# Stepwise changes to a nanobody against a deazaflavin-dependent oxidoreductase

The target was a bacterial deazaflavin-dependent oxidoreductase of the nitroreductase family.

Target sequence: MAAWDDEVIEEFRAGEGRVGGPFAGYDLLLLTTIGAKSGLPHTKPVMYRRDGDRLVIVASNAGAPRNPAWFHNLRAHPAVTVQVGVELFEADAEVIEPGPERDRLHAAMVAILPALAEYEHTAGRAVPVVALTRRPVGDAG

Starting nanobody, numbered sequentially: QVQLVESGGGLVQAGGSLRLSCAASGFTISFYNTAWYRQAPGKEREWVAAILAEVLEEKYADSVKGRFTISRDNAKNTVYLQMNSLKPEDTAVYYCYVDAEEGYWGQGTQVTVSA

Co-folded model of the target and the binder:
Amino acid sequence: MAAWDDEVIEEFRAGEGRVGGPFAGYDLLLLTTIGAKSGLPHTKPVMYRRDGDRLVIVASNAGAPRNPAWFHNLRAHPAVTVQVGVELFEADAEVIEPGPERDRLHAAMVAILPALAEYEHTAGRAVPVVALTRRPVGDAG
Amino acid sequence: QVQLVESGGGLVQAGGSLRLSCAASGFTISFYNTAWYRQAPGKEREWVAAILAEVLEEKYADSVKGRFTISRDNAKNTVYLQMNSLKPEDTAVYYCYVDAEEGYWGQGTQVTVSA
């Protein structure tokens, strides 16, 4: 059985960030997190939006009651690897706390993921908003 | 306990229509990306249509755009594929796919389109 993620990741890397099939036309990044239990890398294509120098993603899981695995992983290990187009870089993941910043980012994400508002109602949980900040090269060591 | 059961396949002449159903049990289908794939004899399985749960959009392969419609009925936990203007090249086994934490496949339903 071929997982959509494996096919999308292969196409993303071969096509410099472009993918076809069901995801054609969406802005995707590849997020690599460290498995909270396994310690092994786990890569997932995720829809995102830019917010200044940050990339913003949401752990909607399409309204499912549990957060996606990558959210659990990045809470345990906030140092992640991100690929956008041809750029591969290290980033720090931050779960945005409730407040005006979270509300602003959430509204921006609803503009590109209109179902997000419905999914919070359906899931019976607030959907985490995560910001990814690229590490400066000299600071990464 | 997760099951996907396709039905509605059969023999139809070119230009005809069929409606495939995929009834899900053991989970809530609306939380996941769902898709139809098909596989003709001697060919690789290919994507046909999908509902992307995150954006609530239907997507189609170029070969079926304008002829096929994917939909779902959340109350029945079922996804559908309405296939119109069928051609002999649409002959294949059609598979329902749900992109949950792991991918889940149905066992397939045969569609045969005669000239």

All structures and outcomes here were computed, not measured in an experiment.

## V55L

With V55L in CDR2, predicted affinity fell, and the starting nanobody remained the working design. Valine had packed against target Y26 and M47. Leucine kept both contacts and also reached target L113, so an extra contact did not mean a better fit. The longer side chain may have crowded the site.

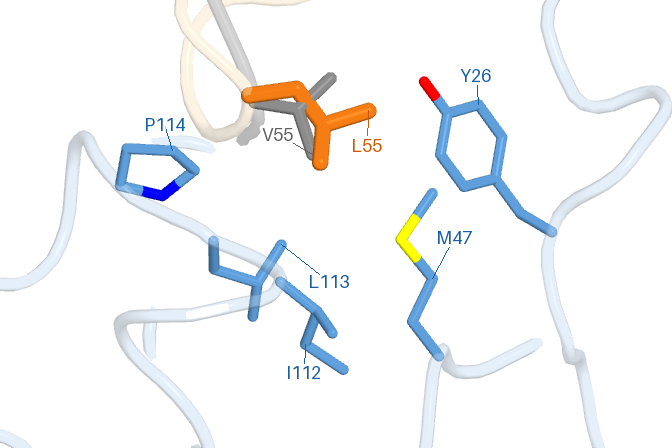
V55L, with the old side chain in gray, the new one in orange, and target Y26, M47 and L113 among the residues in blue. Here and below, any dashes link polar atoms that lie close in one sampled model; the text counts only contacts that most of the models share.

## K59F

The CDR2 change K59F made the modelled interaction much weaker and was dropped. Lysine had rested on target P22 and hydrogen-bonded to the backbone of target A24. The variant could not be placed reliably, but phenylalanine has no side-chain donor for that bond, which may explain part of the loss.

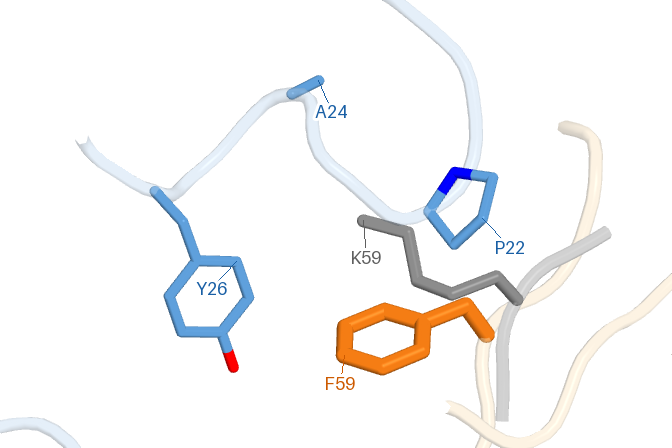
K59F beside target P22, A24 and Y26.

## L52K

Predicted affinity fell sharply with L52K, also in CDR2, so leucine stayed. It had nestled among target W4, P22, F23 and Y26, a cluster of largely nonpolar rings. No dependable binding geometry emerged for the variant. Burying a charge among those rings would probably have been costly.

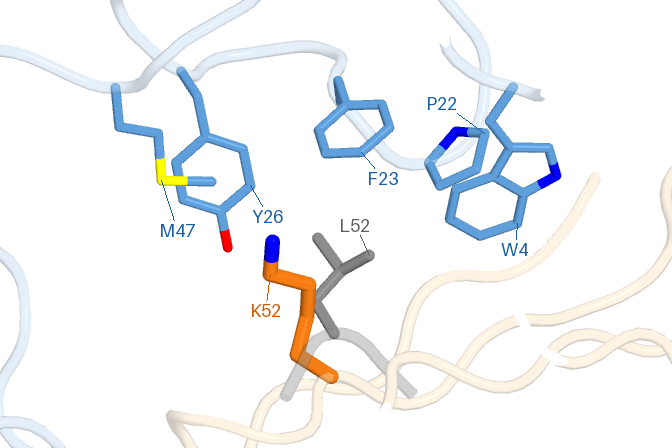
L52K overlaid on the earlier design's pose, with target W4, P22, F23 and Y26.

## Y104K

Y104K in CDR3 left the modelled interaction essentially unchanged and was not adopted. Neither tyrosine nor lysine touched the target consistently, which probably explains why such a large chemical difference mattered so little.

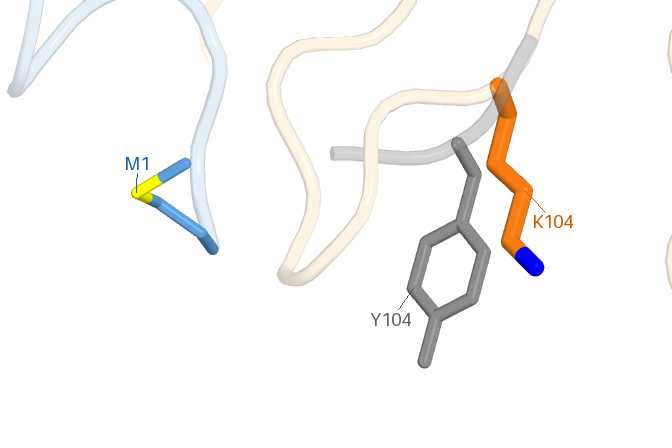
Y104K shown with target M1.

## E54L

Predicted affinity rose with E54L in CDR2, and this variant became the working design. Glutamate had hydrogen-bonded to target S60 and the backbone of A62. Leucine instead packed against target G63, L113, A115, L116 and Y119, while its backbone bonded to that of A115.

Elsewhere, binder F31 lost contact with target A64, and binder A53 lost its backbone hydrogen bond to target Y119. Covering a largely nonpolar patch seemed to outweigh these losses, perhaps because glutamate had to shed bound water to make its bonds.

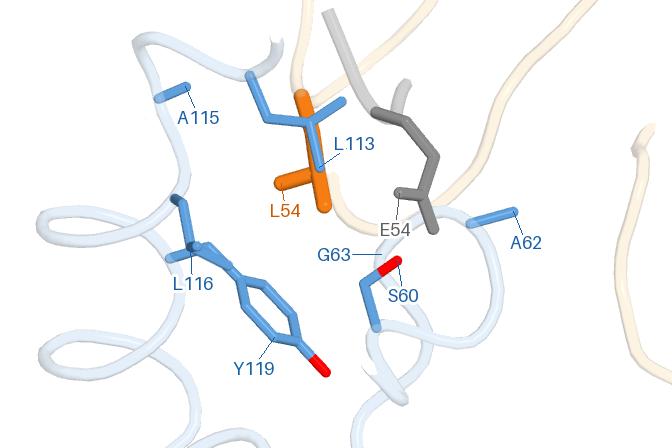
E54L among target S60, A62, G63, L113, A115, L116 and Y119.

## L54I

L54I greatly weakened the modelled interaction, and leucine was retained. Isoleucine touched only target A62 and L113 and lacked the backbone bond to A115. The nanobody shifted, gaining some contacts but losing others, including the hydrogen bond from binder Y97 to target W4 and the salt bridge from binder E101 to target R66. Isoleucine is as large as leucine but branches nearer the backbone, so shape was the likely problem.

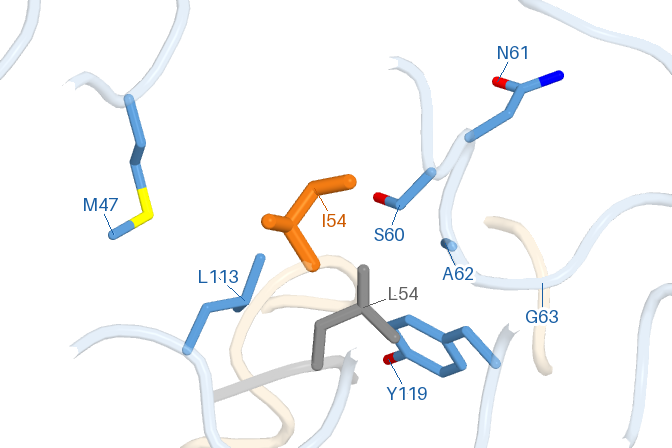
L54I with target A62, G63, L113 and Y119.

## V55P

V55P brought a steep fall in predicted affinity and was discarded. Valine had lain against target Y26 and M47, whereas the proline variant's placement was too uncertain to interpret. Proline restricts the backbone and removes its amide hydrogen, so it may have distorted CDR2.

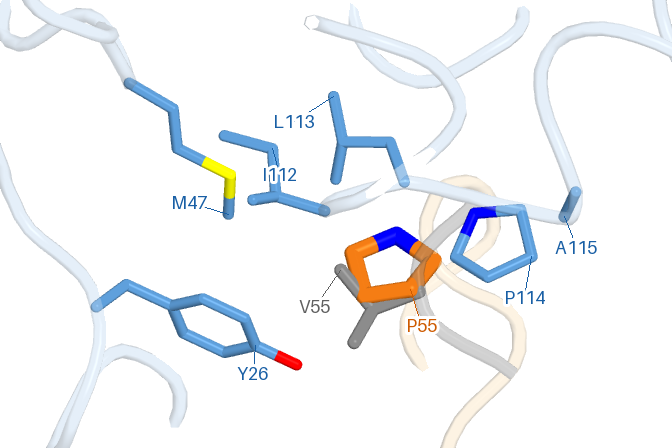
V55P near target Y26, M47 and I112 through A115.

## E57L

The modelled interaction got weaker with E57L in CDR2, so glutamate stayed. Its hydrogen bond to target Y26 gave way to a glancing leucine contact. Binder V55 also lost target M47, although binder Y37 gained packing against target W4. This position appeared to suit a polar partner for the target's tyrosine better than a nonpolar one.

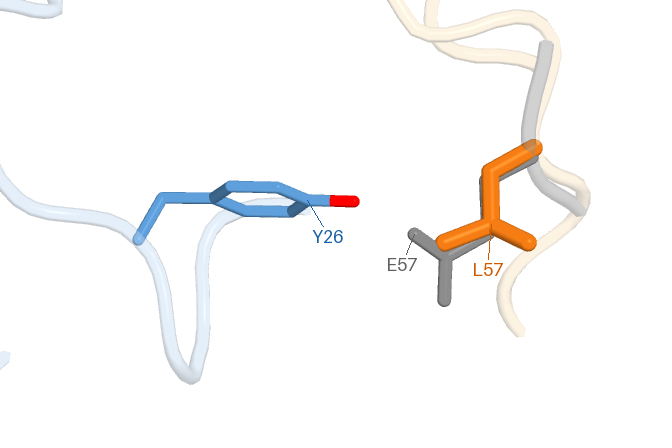
E57L next to target Y26.

## E101D

Predicted affinity held about level with E101D in CDR3, and the working design kept glutamate. The shorter aspartate gave up the salt bridge to target R66 and only grazed target A2. Meanwhile, binder F31 gained contact with target Y119, and binder L56 with target P114. Either the salt bridge contributed little or the new packing offset its loss.

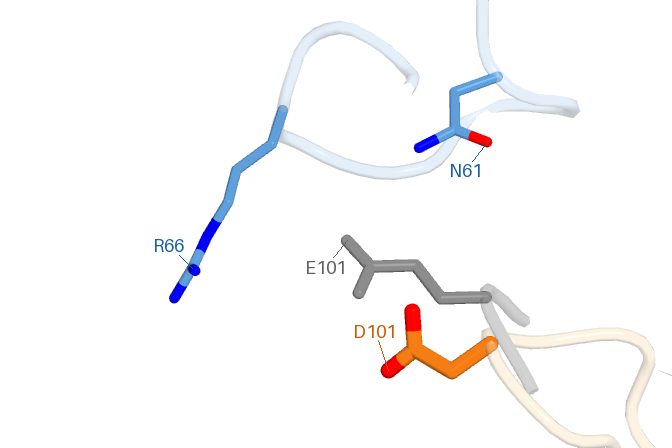
E101D with target N61 and R66.

## Y32L+D99Q

Together, Y32L in CDR1 and D99Q in CDR3 strengthened the modelled interaction, and both were carried forward. Tyrosine had touched target A64, while leucine covered G63 as well. Glutamine preserved aspartate's packing against target W4 but removed a negative charge close to target D5.

Binder F31 also gained contacts with target E118 and Y119, and binder Y37 with target W4, while binder L54 lost target L116. Better packing and relief of repulsion were both plausible causes, but neither change was tried alone.

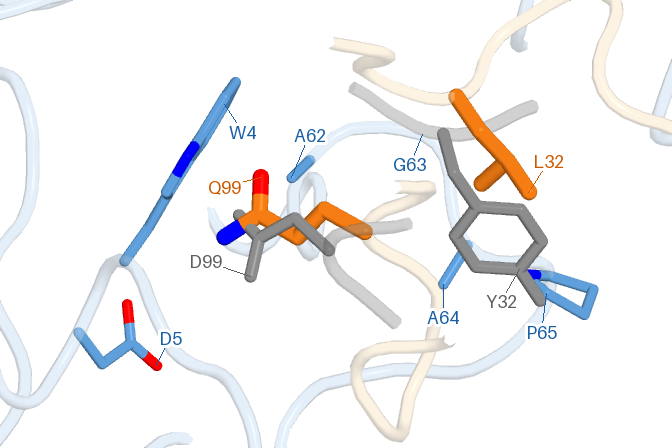
Y32L+D99Q with target W4, D5, G63 and A64.

## L54E

Predicted affinity fell when L54E restored the original residue, so leucine remained. Glutamate recovered its hydrogen bonds to target S60 and A62 and packed against A62 and Y119, but lacked leucine's packing on G63, L113 and A115. Binder L32 also lost contact with target G63 and A64. The backbone bond to target A115 survived, suggesting that leucine's advantage lay in its side chain's fit and not simply in that bond.

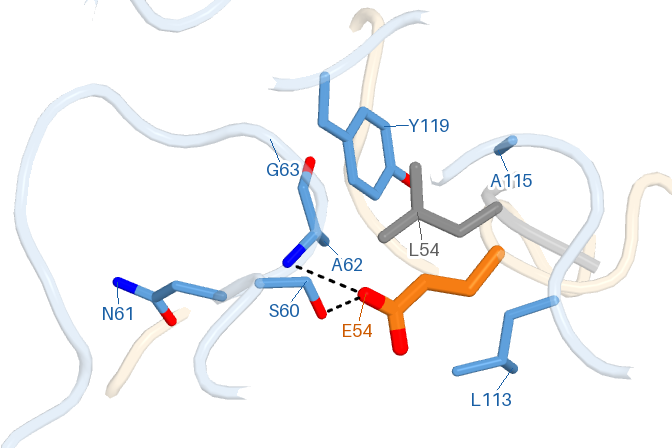
L54E among target S60, A62, G63, L113, A115 and Y119.

## L52T+L56N

The CDR2 pair L52T+L56N left the modelled interaction far weaker, and neither change was kept. Binder L52 had contacted target W4, P22, F23 and Y26, and binder L56 had covered target P114 and A115. The variant gave no trustworthy arrangement to inspect. Polar replacements probably suited these surfaces poorly, though the loss could not be assigned to either one.

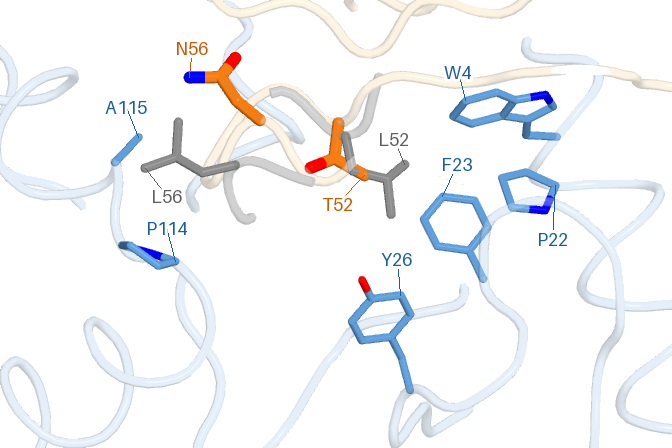
L52T+L56N overlaid on the earlier design's pose, with target W4, P22, F23, Y26, P114 and A115.

## L52M

With L52M, predicted affinity rose, and methionine entered the working design. It touched the same target residues as leucine: W4, P22, F23 and Y26. The one new contact was a hydrogen bond from binder K59 to the backbone of target P22. The flexible, unbranched methionine may have settled better among the rings, though the contacts alone did not establish this.

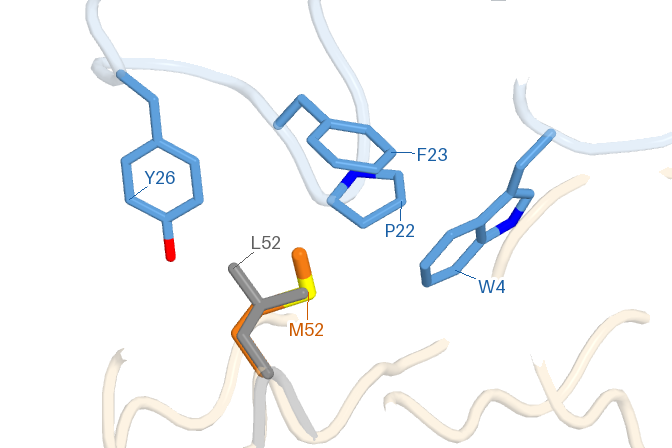
L52M among target W4, P22, F23 and Y26.

## Y97F

Y97F in CDR3 made little difference to the modelled interaction, and tyrosine stayed. Removing the hydroxyl eliminated a hydrogen bond to the backbone of target W4, but the ring still lay against that residue. Binder L54 also gained contact with target A62. The hydroxyl therefore seemed dispensable in this setting.

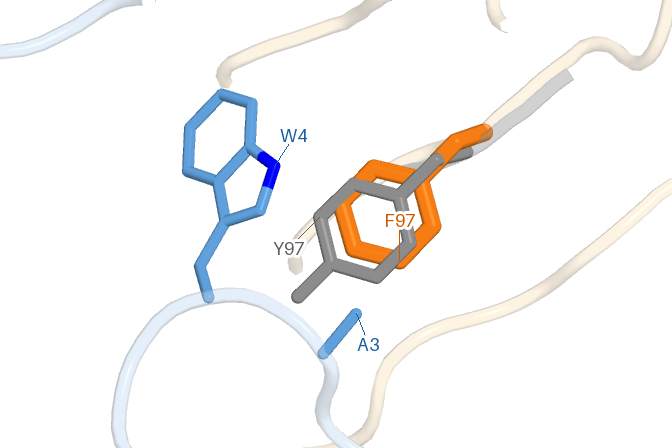
Y97F beside target A3 and W4.

## L32R+A100V

Predicted affinity was about the same with L32R in CDR1 and A100V in CDR3, so the pair was not adopted. Arginine kept leucine's contacts with target G63 and A64, possibly through its nonpolar stem. Alanine had only brushed target A64, and valine made no lasting contact. Binder L54 lost target G63, and binder E101 lost its salt bridge to target R66, again without an evident net cost.

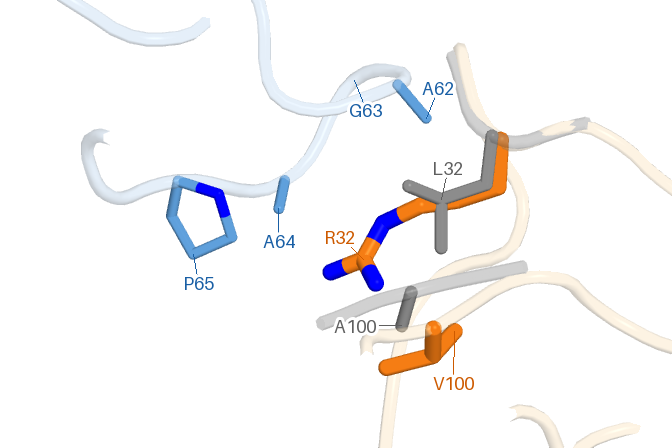
L32R+A100V with target A62, G63, A64 and P65.

## The final design

The best design overall carried Y32L+L52M+E54L+D99Q. Its predicted affinity was far higher than the starting nanobody's, and its interface was modelled with confidence.

Final sequence: QVQLVESGGGLVQAGGSLRLSCAASGFTISFLNTAWYRQAPGKEREWVAAIMALVLEEKYADSVKGRFTISRDNAKNTVYLQMNSLKPEDTAVYYCYVQAEEGYWGQGTQVTVSA

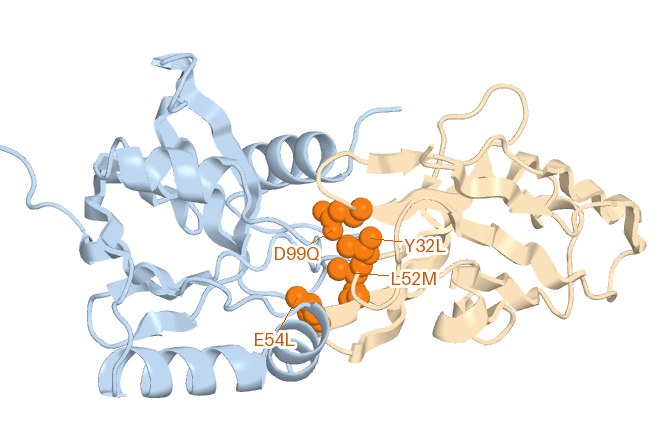
The whole final complex, with the target in pale blue, the binder in pale orange and the side chains that differ from the start as orange spheres.

## What this target wants from a binder

The predictions favored well-fitted nonpolar side chains in CDR2. Methionine did best at binder position 52, among target W4, P22, F23 and Y26. Leucine did best at 54, against target G63, L113, A115 and Y119, and valine at 55, against target Y26 and M47. Beside them, the favored residues were polar: binder E57 bonded to target Y26, and binder K59 to target Y26 and the backbone of P22 and A24.

Target W4 was also surrounded by binder N33, A35, Y37, A50, Y97 and Q99, with either tyrosine or phenylalanine serving at 97. Neutral Q99 near target D5 was favored together with binder L32. Binder positions 101 and 104 tolerated the changes tried, as did 32 and 100 when changed as a pair.

The predictions argued against lysine at 52, glutamate or isoleucine at 54, leucine or proline at 55, and the polar pair L52T+L56N. They also disfavored trading the hydrogen-bonding side chains at 57 and 59 for nonpolar ones. Added hydrophobicity appeared to help only where the side chain's shape fitted and no important polar partner was lost.